Tuning an antibody against a T9SS C-terminal domain

The target is a T9SS C-terminal target domain-containing protein from Ignavibacteriota, and the sequence here may be just one domain of it.

Target: MKLLVKYDPVENNDFSIIPKIFSLSQNYPNPFNPTTKIKYSLPIDARVNLIIYDILGREVKRLVSDEIIKAGNHTVEFNGTNLASGVYFYRLETDKFTDTKKMVLVK

Starting antibody Fv: VH: QVQLVQSGAEVVKPGASVKVSCKASGYNFTEGYMHWVRQAPGQGLEWIGSILVKRGFPNYAQKFQGRATLTVDTSISTAYMELSRLRSDDTAVYYCTRVYLKGGEYFLVWGKGTTVTVSS VL: DIVMTQTPLSLSVTPGQPASISCKSSQSWYPEFLSLTLSWYLQKPGQSPQSLIYKASNRLSGVPDRFSGSGSGTDFTLKISRVEAEDVGVYYCGQILFMILTFGSGTKVEIK

Modelled complex:
């Protein structure tokens, strides 16, 4: 049987405490230059998309692309080096939870 | 040529639901969002919500949360807006509209509207 | 929620005279980027709205050059240098912000 998804448990921030609810946190730092961190929480294993959009709603980057992610607290780094300064949106999508936050890239 | 063709006028009773359709042609329907906007007689434009077509994920104005339902059927390039528990003040023209990007310009393409009359 | 406030609510203009419509957005979060989402629309009697201006000041192809948009931050203006009979209708400002579409209250323009 092949492992189709690579997952490094050491990279999860806190496997000993499973969150009670889904959540998407405000990125930090914000404004950012050129990198920021986006945190989200899963109370159960879920199929996750975490997608960055521009101000018109065009997709800019997929940080998590249709991937089964284990329950826990997760952190993803986003690098905006190749993007113009401006307002961007990040959206967490699962079967049971969606949320969208905005962030500002200031170079 | 991009077109949005909406379903015909509806007369419905208070407390009922209505479902308006919007059939798209002339572009890749799964790209982008479909917005729904209404206009009561003599009133301005009121945004109801939007749906990300490819993933079927809606976003609603607070006023319509819990009453409006936005769906899509990508096999026939059609978006739907359903409004439940209708009241007389839901009488309006209901539009579908979307952002279209061409040659560095962007603009809204509008359906012709569907008149919904809520009458006892 | 973003509120777009237009002034005046109505305007009665002698043909050939200028008209000016103001739009103010309640959204002040990084306003230097918000002009990129600001558009102007005209709804002629009995028709669906039509786009005139995008990015606050850019006329769409086919829009007469008597229409001009300006402004930045939270304050925007649409000017019609010489109003013609075909310009009658209700003008809306609006913002497209990701999945959200917001409209101003509207300004009715009439010929007197």

The site is a face of strands carrying Y53, V87, F89 and V104, with charged R91, E93 and K102 among them and a loop running through I55, L56, G57 and R58. Target residues have no prefix, while the binder's heavy and light chains take H: and L:, each numbered sequentially. Every structure and outcome here is a computer prediction, and none has been measured. Each trial mutates the working design, the best one so far.

If the binder carries H:F107→T, does its binding get stronger? No, predicted binding stays about the same. Neither side chain at this CDR-H3 position keeps steady contact with the target, so there is probably little to gain or lose. The starting design stays.

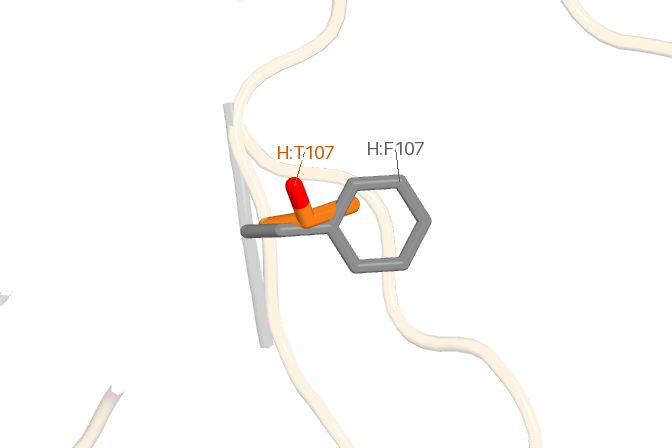
H:F107→T, with the old binder laid onto the new pose and no target residue near enough to draw; close-ups show old side chains in gray, new ones in orange and target residues in blue. These views use one predicted model apiece and draw its polar contacts as dashes; a bond that most other predictions lack is treated as absent in the text.

After H:F57→N + H:Y106→H + L:W29→S + L:F98→P, does the binder hold on more or less avidly? Far less avidly, the prediction says, and no reliable bound structure emerges. Four aromatic contacts are altered at once: H:F57 on E93, H:Y106 on L56, L:W29 on V87, K102 and V104, and L:F98 among Y53, G57, F89 and T100. L:F98 also makes a backbone hydrogen bond with I55, and proline has no amide hydrogen to offer. No single mutation can be blamed, and all are dropped.

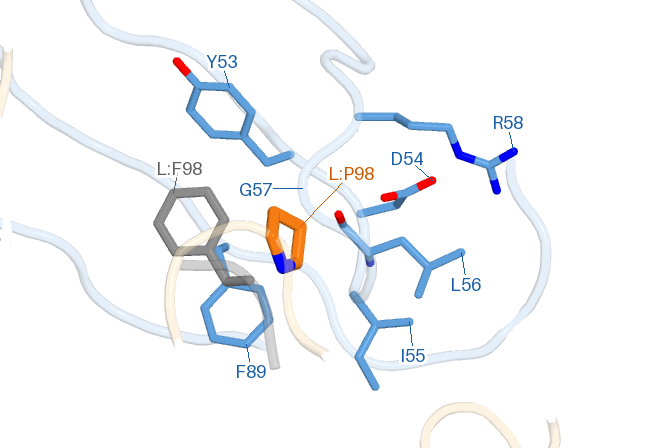
L:F98→P, laid onto the earlier design's pose beside Y53, F89 and the D54 to R58 loop.

Does H:V53→P + H:F57→Y + H:L101→I + L:L38→I match, exceed or fall short of the working design? It exceeds it in predicted binding. In CDR-H2, H:Y57 still lies against E93 and now carries a hydroxyl, which may suit that polar neighborhood. In CDR-H3, H:I101 keeps L56 and also reaches R58. The other two positions have no steady target contact before or after. The credit cannot be divided, and all four enter the working design.

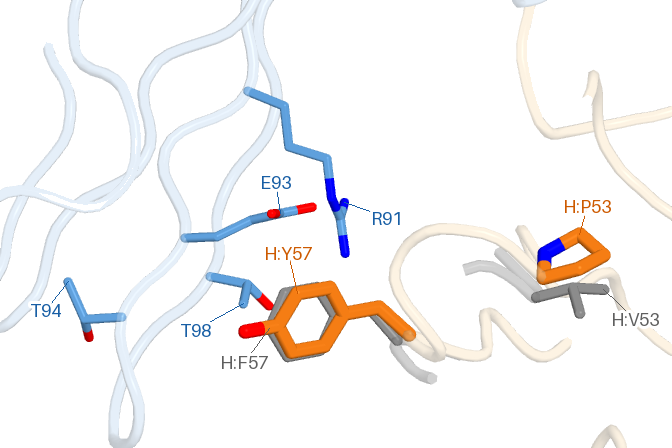
H:F57→Y and H:V53→P, with R91, E93, T94 and T98.

Would H:Y33→A strengthen binding? Yes, it is predicted to. The CDR-H1 tyrosine rests on G57, and alanine gives up that contact. In exchange, H:V99 settles against L56, and L:F98 and L:M99 meet R91. The bulky ring may have been keeping neighboring loops from seating closely. The alanine is carried forward.

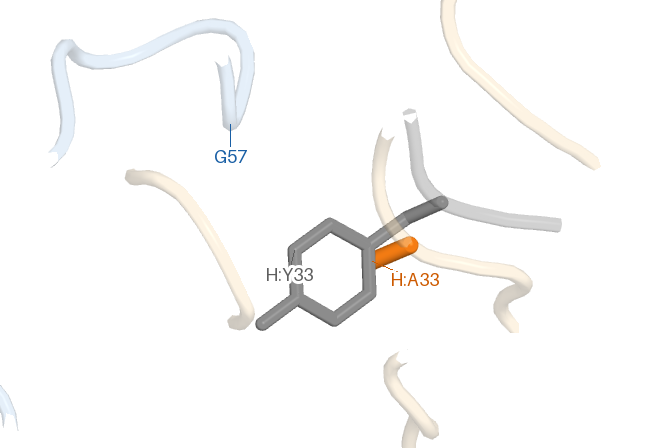
H:Y33→A next to G57.

With H:Y106→F, is binding more or less avid? Apparently neither; the prediction is essentially unchanged. Both rings lie against L56, suggesting that the hydroxyl adds little to this hydrophobic contact. Tyrosine stays.

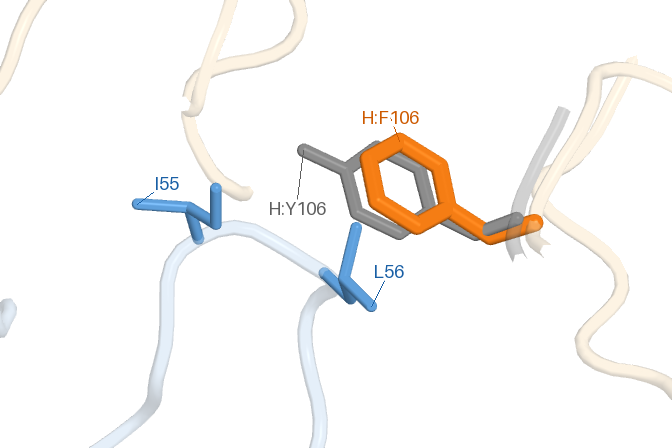
H:Y106→F beside I55 and L56.

How does L:L97→V compare with the working design? Its predicted binding falls short. Valine still touches F89 from CDR-L3, but its neighbors L:F98 and L:M99 lose R91, and H:R55 loses I51. The shorter, beta-branched side chain may seat the loop differently. Leucine stays.

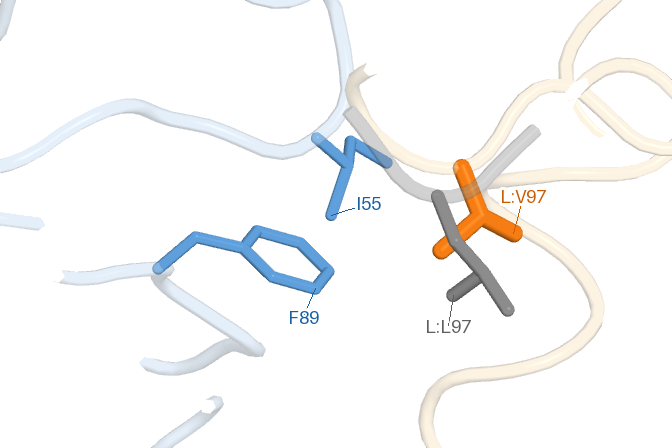
L:L97→V with I55 and F89.

If the binder carries H:Y57→D + H:P58→L + H:Y106→H + L:Y30→S, does it bind more strongly? No, predicted binding weakens sharply. By now H:Y57 covers E93, T94 and T98. Aspartate trades that for a hydrogen bond to Y53 and a salt bridge with R91, but sits near the like charge of E93. H:L58 only grazes R91, H:H106 keeps L56, and L:S30 gives up P31 and V104. Lost packing and repulsion could both contribute, though the four effects cannot be separated. None is kept.

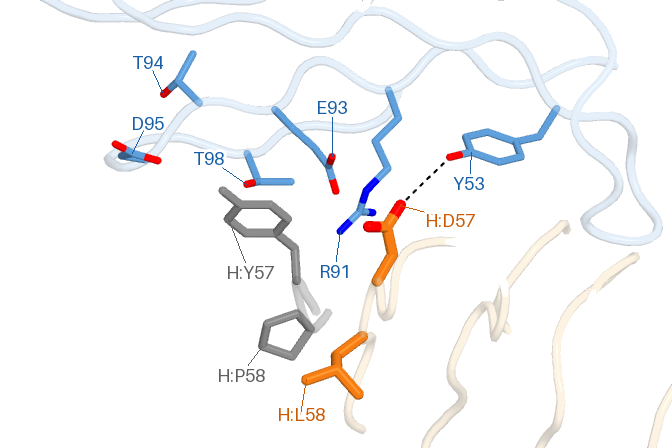
H:Y57→D and H:P58→L among Y53, R91, E93, T94, D95 and T98.

After L:Y30→H + L:L36→M + L:I96→K + L:L97→K, is the binder more or less avid? Much less avid, by prediction. L:H30 keeps V104 but loses P31, and L:M36 skims I55, S85 and G86 as leucine did. L:K96 presses against L56, while L:K97 stays on F89 and brings its charge close to K102. Two lysines against hydrophobic surface are a plausible cause, though neither is tested alone. The set is dropped.

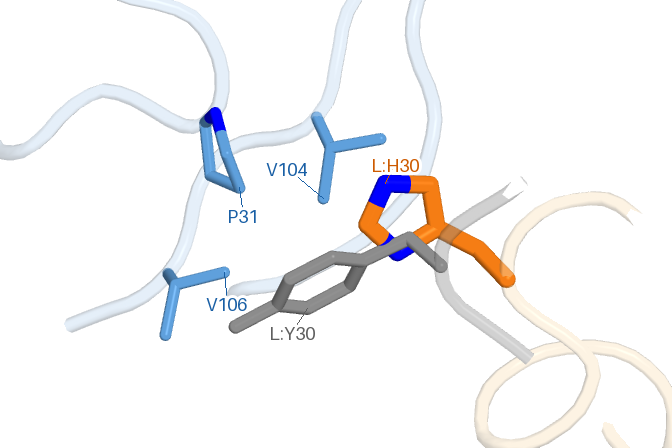
L:Y30→H with P31, V104 and V106.

Does L:F98→L retain the working design's binding, exceed it or fall short? It falls far short in the prediction. Leucine keeps Y53, G57, F89 and the backbone bond to I55, but no longer reaches R91 or T100, and L:M99 also loses R91. Hydrophobic character alone seems insufficient in a space that a flat ring spans. Phenylalanine stays.

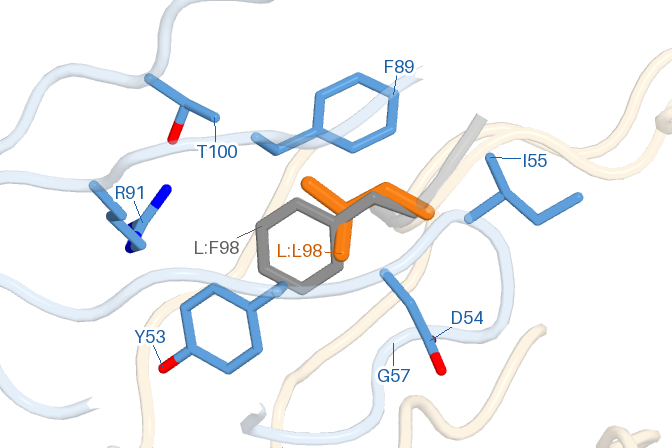
L:F98→L amid Y53, D54, I55, G57, F89, R91 and T100.

Would L:I96→N make binding stronger? No, it is predicted to become much weaker. The isoleucine only brushes I55 and L56, and asparagine brushes just I55. Elsewhere, L:F98 loses R91 and L:F33 loses S85. Such light direct contact does not explain so large a drop; perhaps isoleucine supports the shape of CDR-L3. It stays.

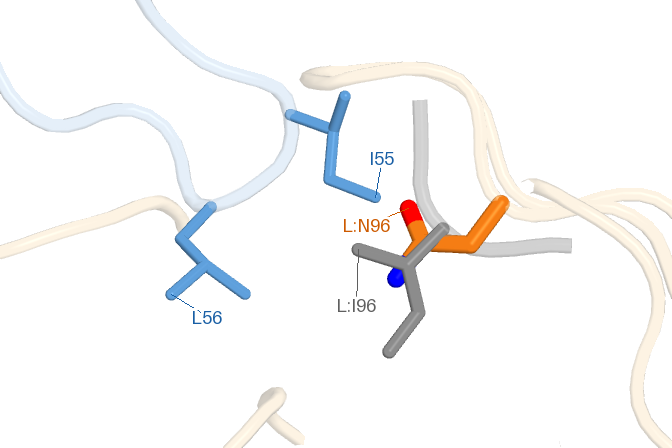
L:I96→N near I55 and L56.

With L:F98→W, does the binder hold on more or less avidly? Far less avidly, according to the model. Tryptophan keeps Y53, F89, R91, T100 and the backbone bond but loses G57. H:R55 also stops packing against E93, H:Y57 leaves T98, and L:M99 leaves R91. The larger ring may push its neighbors out of place. With leucine also doing poorly, this looks like a demand for a particular shape, and phenylalanine remains.

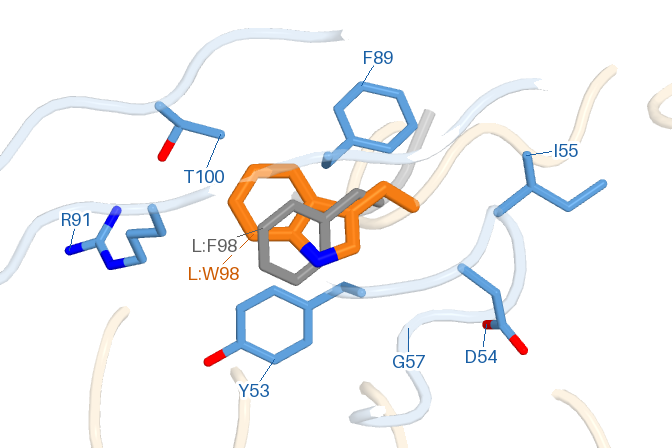
L:F98→W with Y53, D54, I55, G57, F89, R91 and T100.

Where does H:G32→A + H:L52→D + H:I101→V + L:T37→Y stand against the working design? Below it in predicted binding. H:A32 loses glycine's faint touch on G57, H:D52 swaps packing on Y53 for a salt bridge with R91, and H:V101 keeps R58 but loses L56. L:Y37 lies against I55 and V87, where threonine only grazed I55. H:R55 also leaves N49 and I51. The new contacts apparently fail to repay the losses, with no one mutation isolated, and the set is dropped.

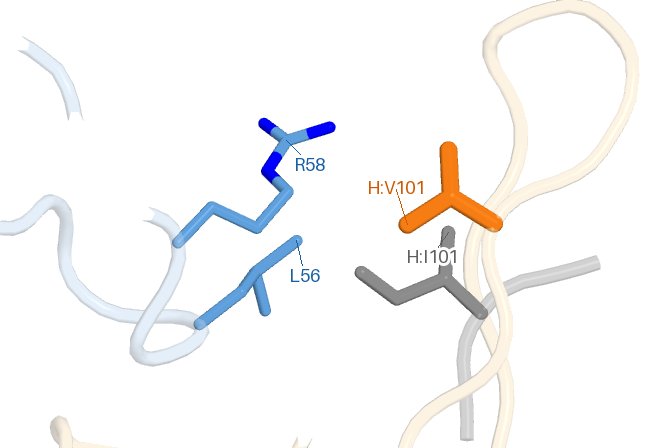
H:I101→V with L56 and R58.

If the binder carries L:Y30→N, does binding strengthen? No, it is expected to stay about the same. The CDR-L1 tyrosine rests on P31 and V104, whereas asparagine merely skims V104 and V106. That packing seems dispensable, which suggests the earlier large drops involving this position owed more to the accompanying mutations. Tyrosine stays.

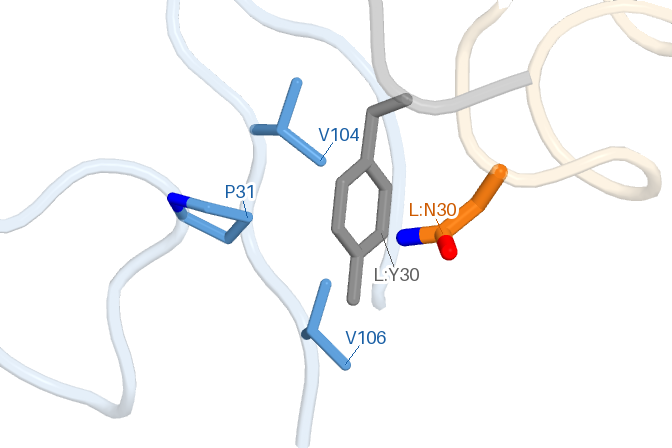
L:Y30→N beside P31, V104 and V106.

After H:L52→E, is binding more or less avid? Neither, it seems; predicted binding holds level. Like the earlier aspartate, glutamate exchanges Y53 packing for a salt bridge with R91. Meanwhile H:K54 loses its salt bridge with E59, and H:R55 loses its hydrogen bond to N49. The gains and losses may simply cancel, and leucine stays.

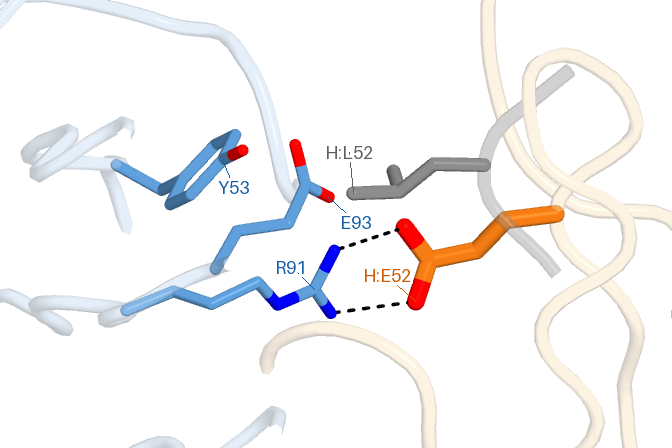
H:L52→E with Y53, R91 and E93.

Does L:F98→K match, exceed or fall short of the working design? It falls far short, with no dependable complex predicted. A flexible, charged chain replaces the ring that sat among Y53, G57, F89, R91 and T100. It probably fills that space poorly, and its charge is unlikely to be welcome near R91. Phenylalanine stays.

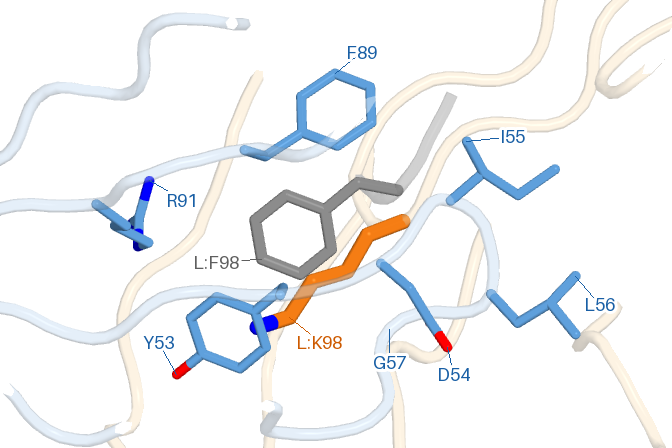
L:F98→K, laid onto the earlier design's pose with Y53, D54 to G57, F89 and R91.

Would L:L36→E strengthen binding? Yes, the model expects it to. The CDR-L1 leucine grazes I55, S85 and G86, and glutamate grazes only I55. The other changes lie across the interface: H:R55 moves its hydrogen bond from N49 to Y53 and sheds packing on I51 and E93, while H:Y57 gains D95. Glutamate forms no salt bridge with the target, and its own contacts do not explain the gain. It is carried forward.

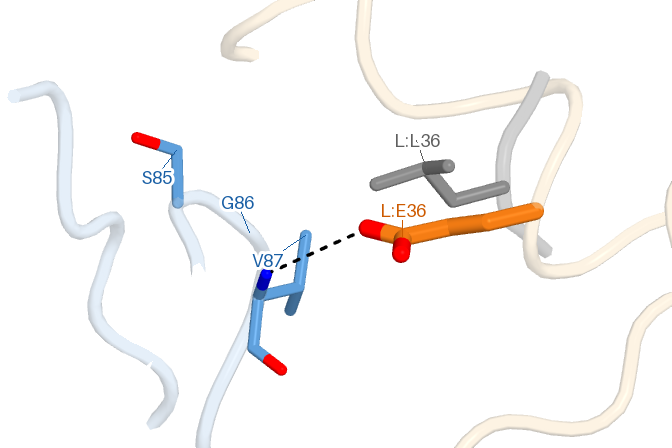
L:L36→E near S85, G86 and V87.

The best design overall carries H:Y33→A + H:V53→P + H:F57→Y + H:L101→I + L:L36→E + L:L38→I, and is predicted to bind far better than the start.

Final design: VH: QVQLVQSGAEVVKPGASVKVSCKASGYNFTEGAMHWVRQAPGQGLEWIGSILPKRGYPNYAQKFQGRATLTVDTSISTAYMELSRLRSDDTAVYYCTRVYIKGGEYFLVWGKGTTVTVSS VL: DIVMTQTPLSLSVTPGQPASISCKSSQSWYPEFLSETISWYLQKPGQSPQSLIYKASNRLSGVPDRFSGSGSGTDFTLKISRVEAEDVGVYYCGQILFMILTFGSGTKVEIK

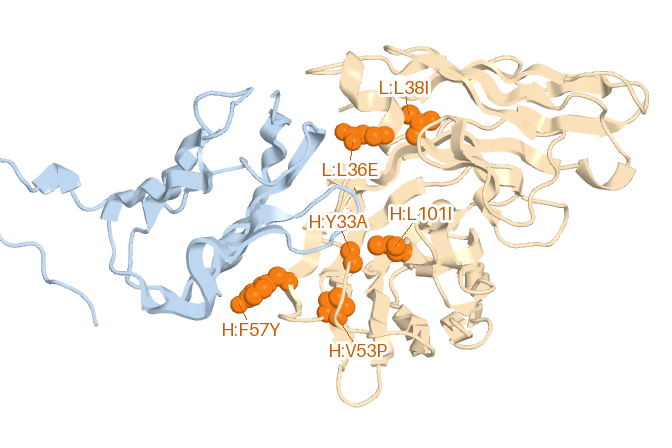
The final complex, with the target in pale blue, the binder in pale orange and side chains that differ from the start as orange spheres.

For this target, the predictions favor a closely fitted, hydrophobic CDR-L3. They call for phenylalanine at L:98, among Y53, G57, F89, R91 and T100 and bonded through its backbone to I55, supported by leucine at L:97 and isoleucine at L:96. Around it, H:V99, H:I101 and a ring at H:106 cover L56, while L:W29 and L:F33 cover the V104 side, though neither of those two is tested alone. On the polar side, the favored design has H:Y57 along E93 to T98, with salt bridges from H:R55 to E93 and H:K54 to E59.

The predictions also favor alanine over tyrosine at H:33 and glutamate over leucine at L:36, and allow some latitude at L:30, H:52 and H:107. They weigh against resizing or charging L:98, shortening L:97, making L:96 polar, and counting on a new salt bridge with R91 to improve binding.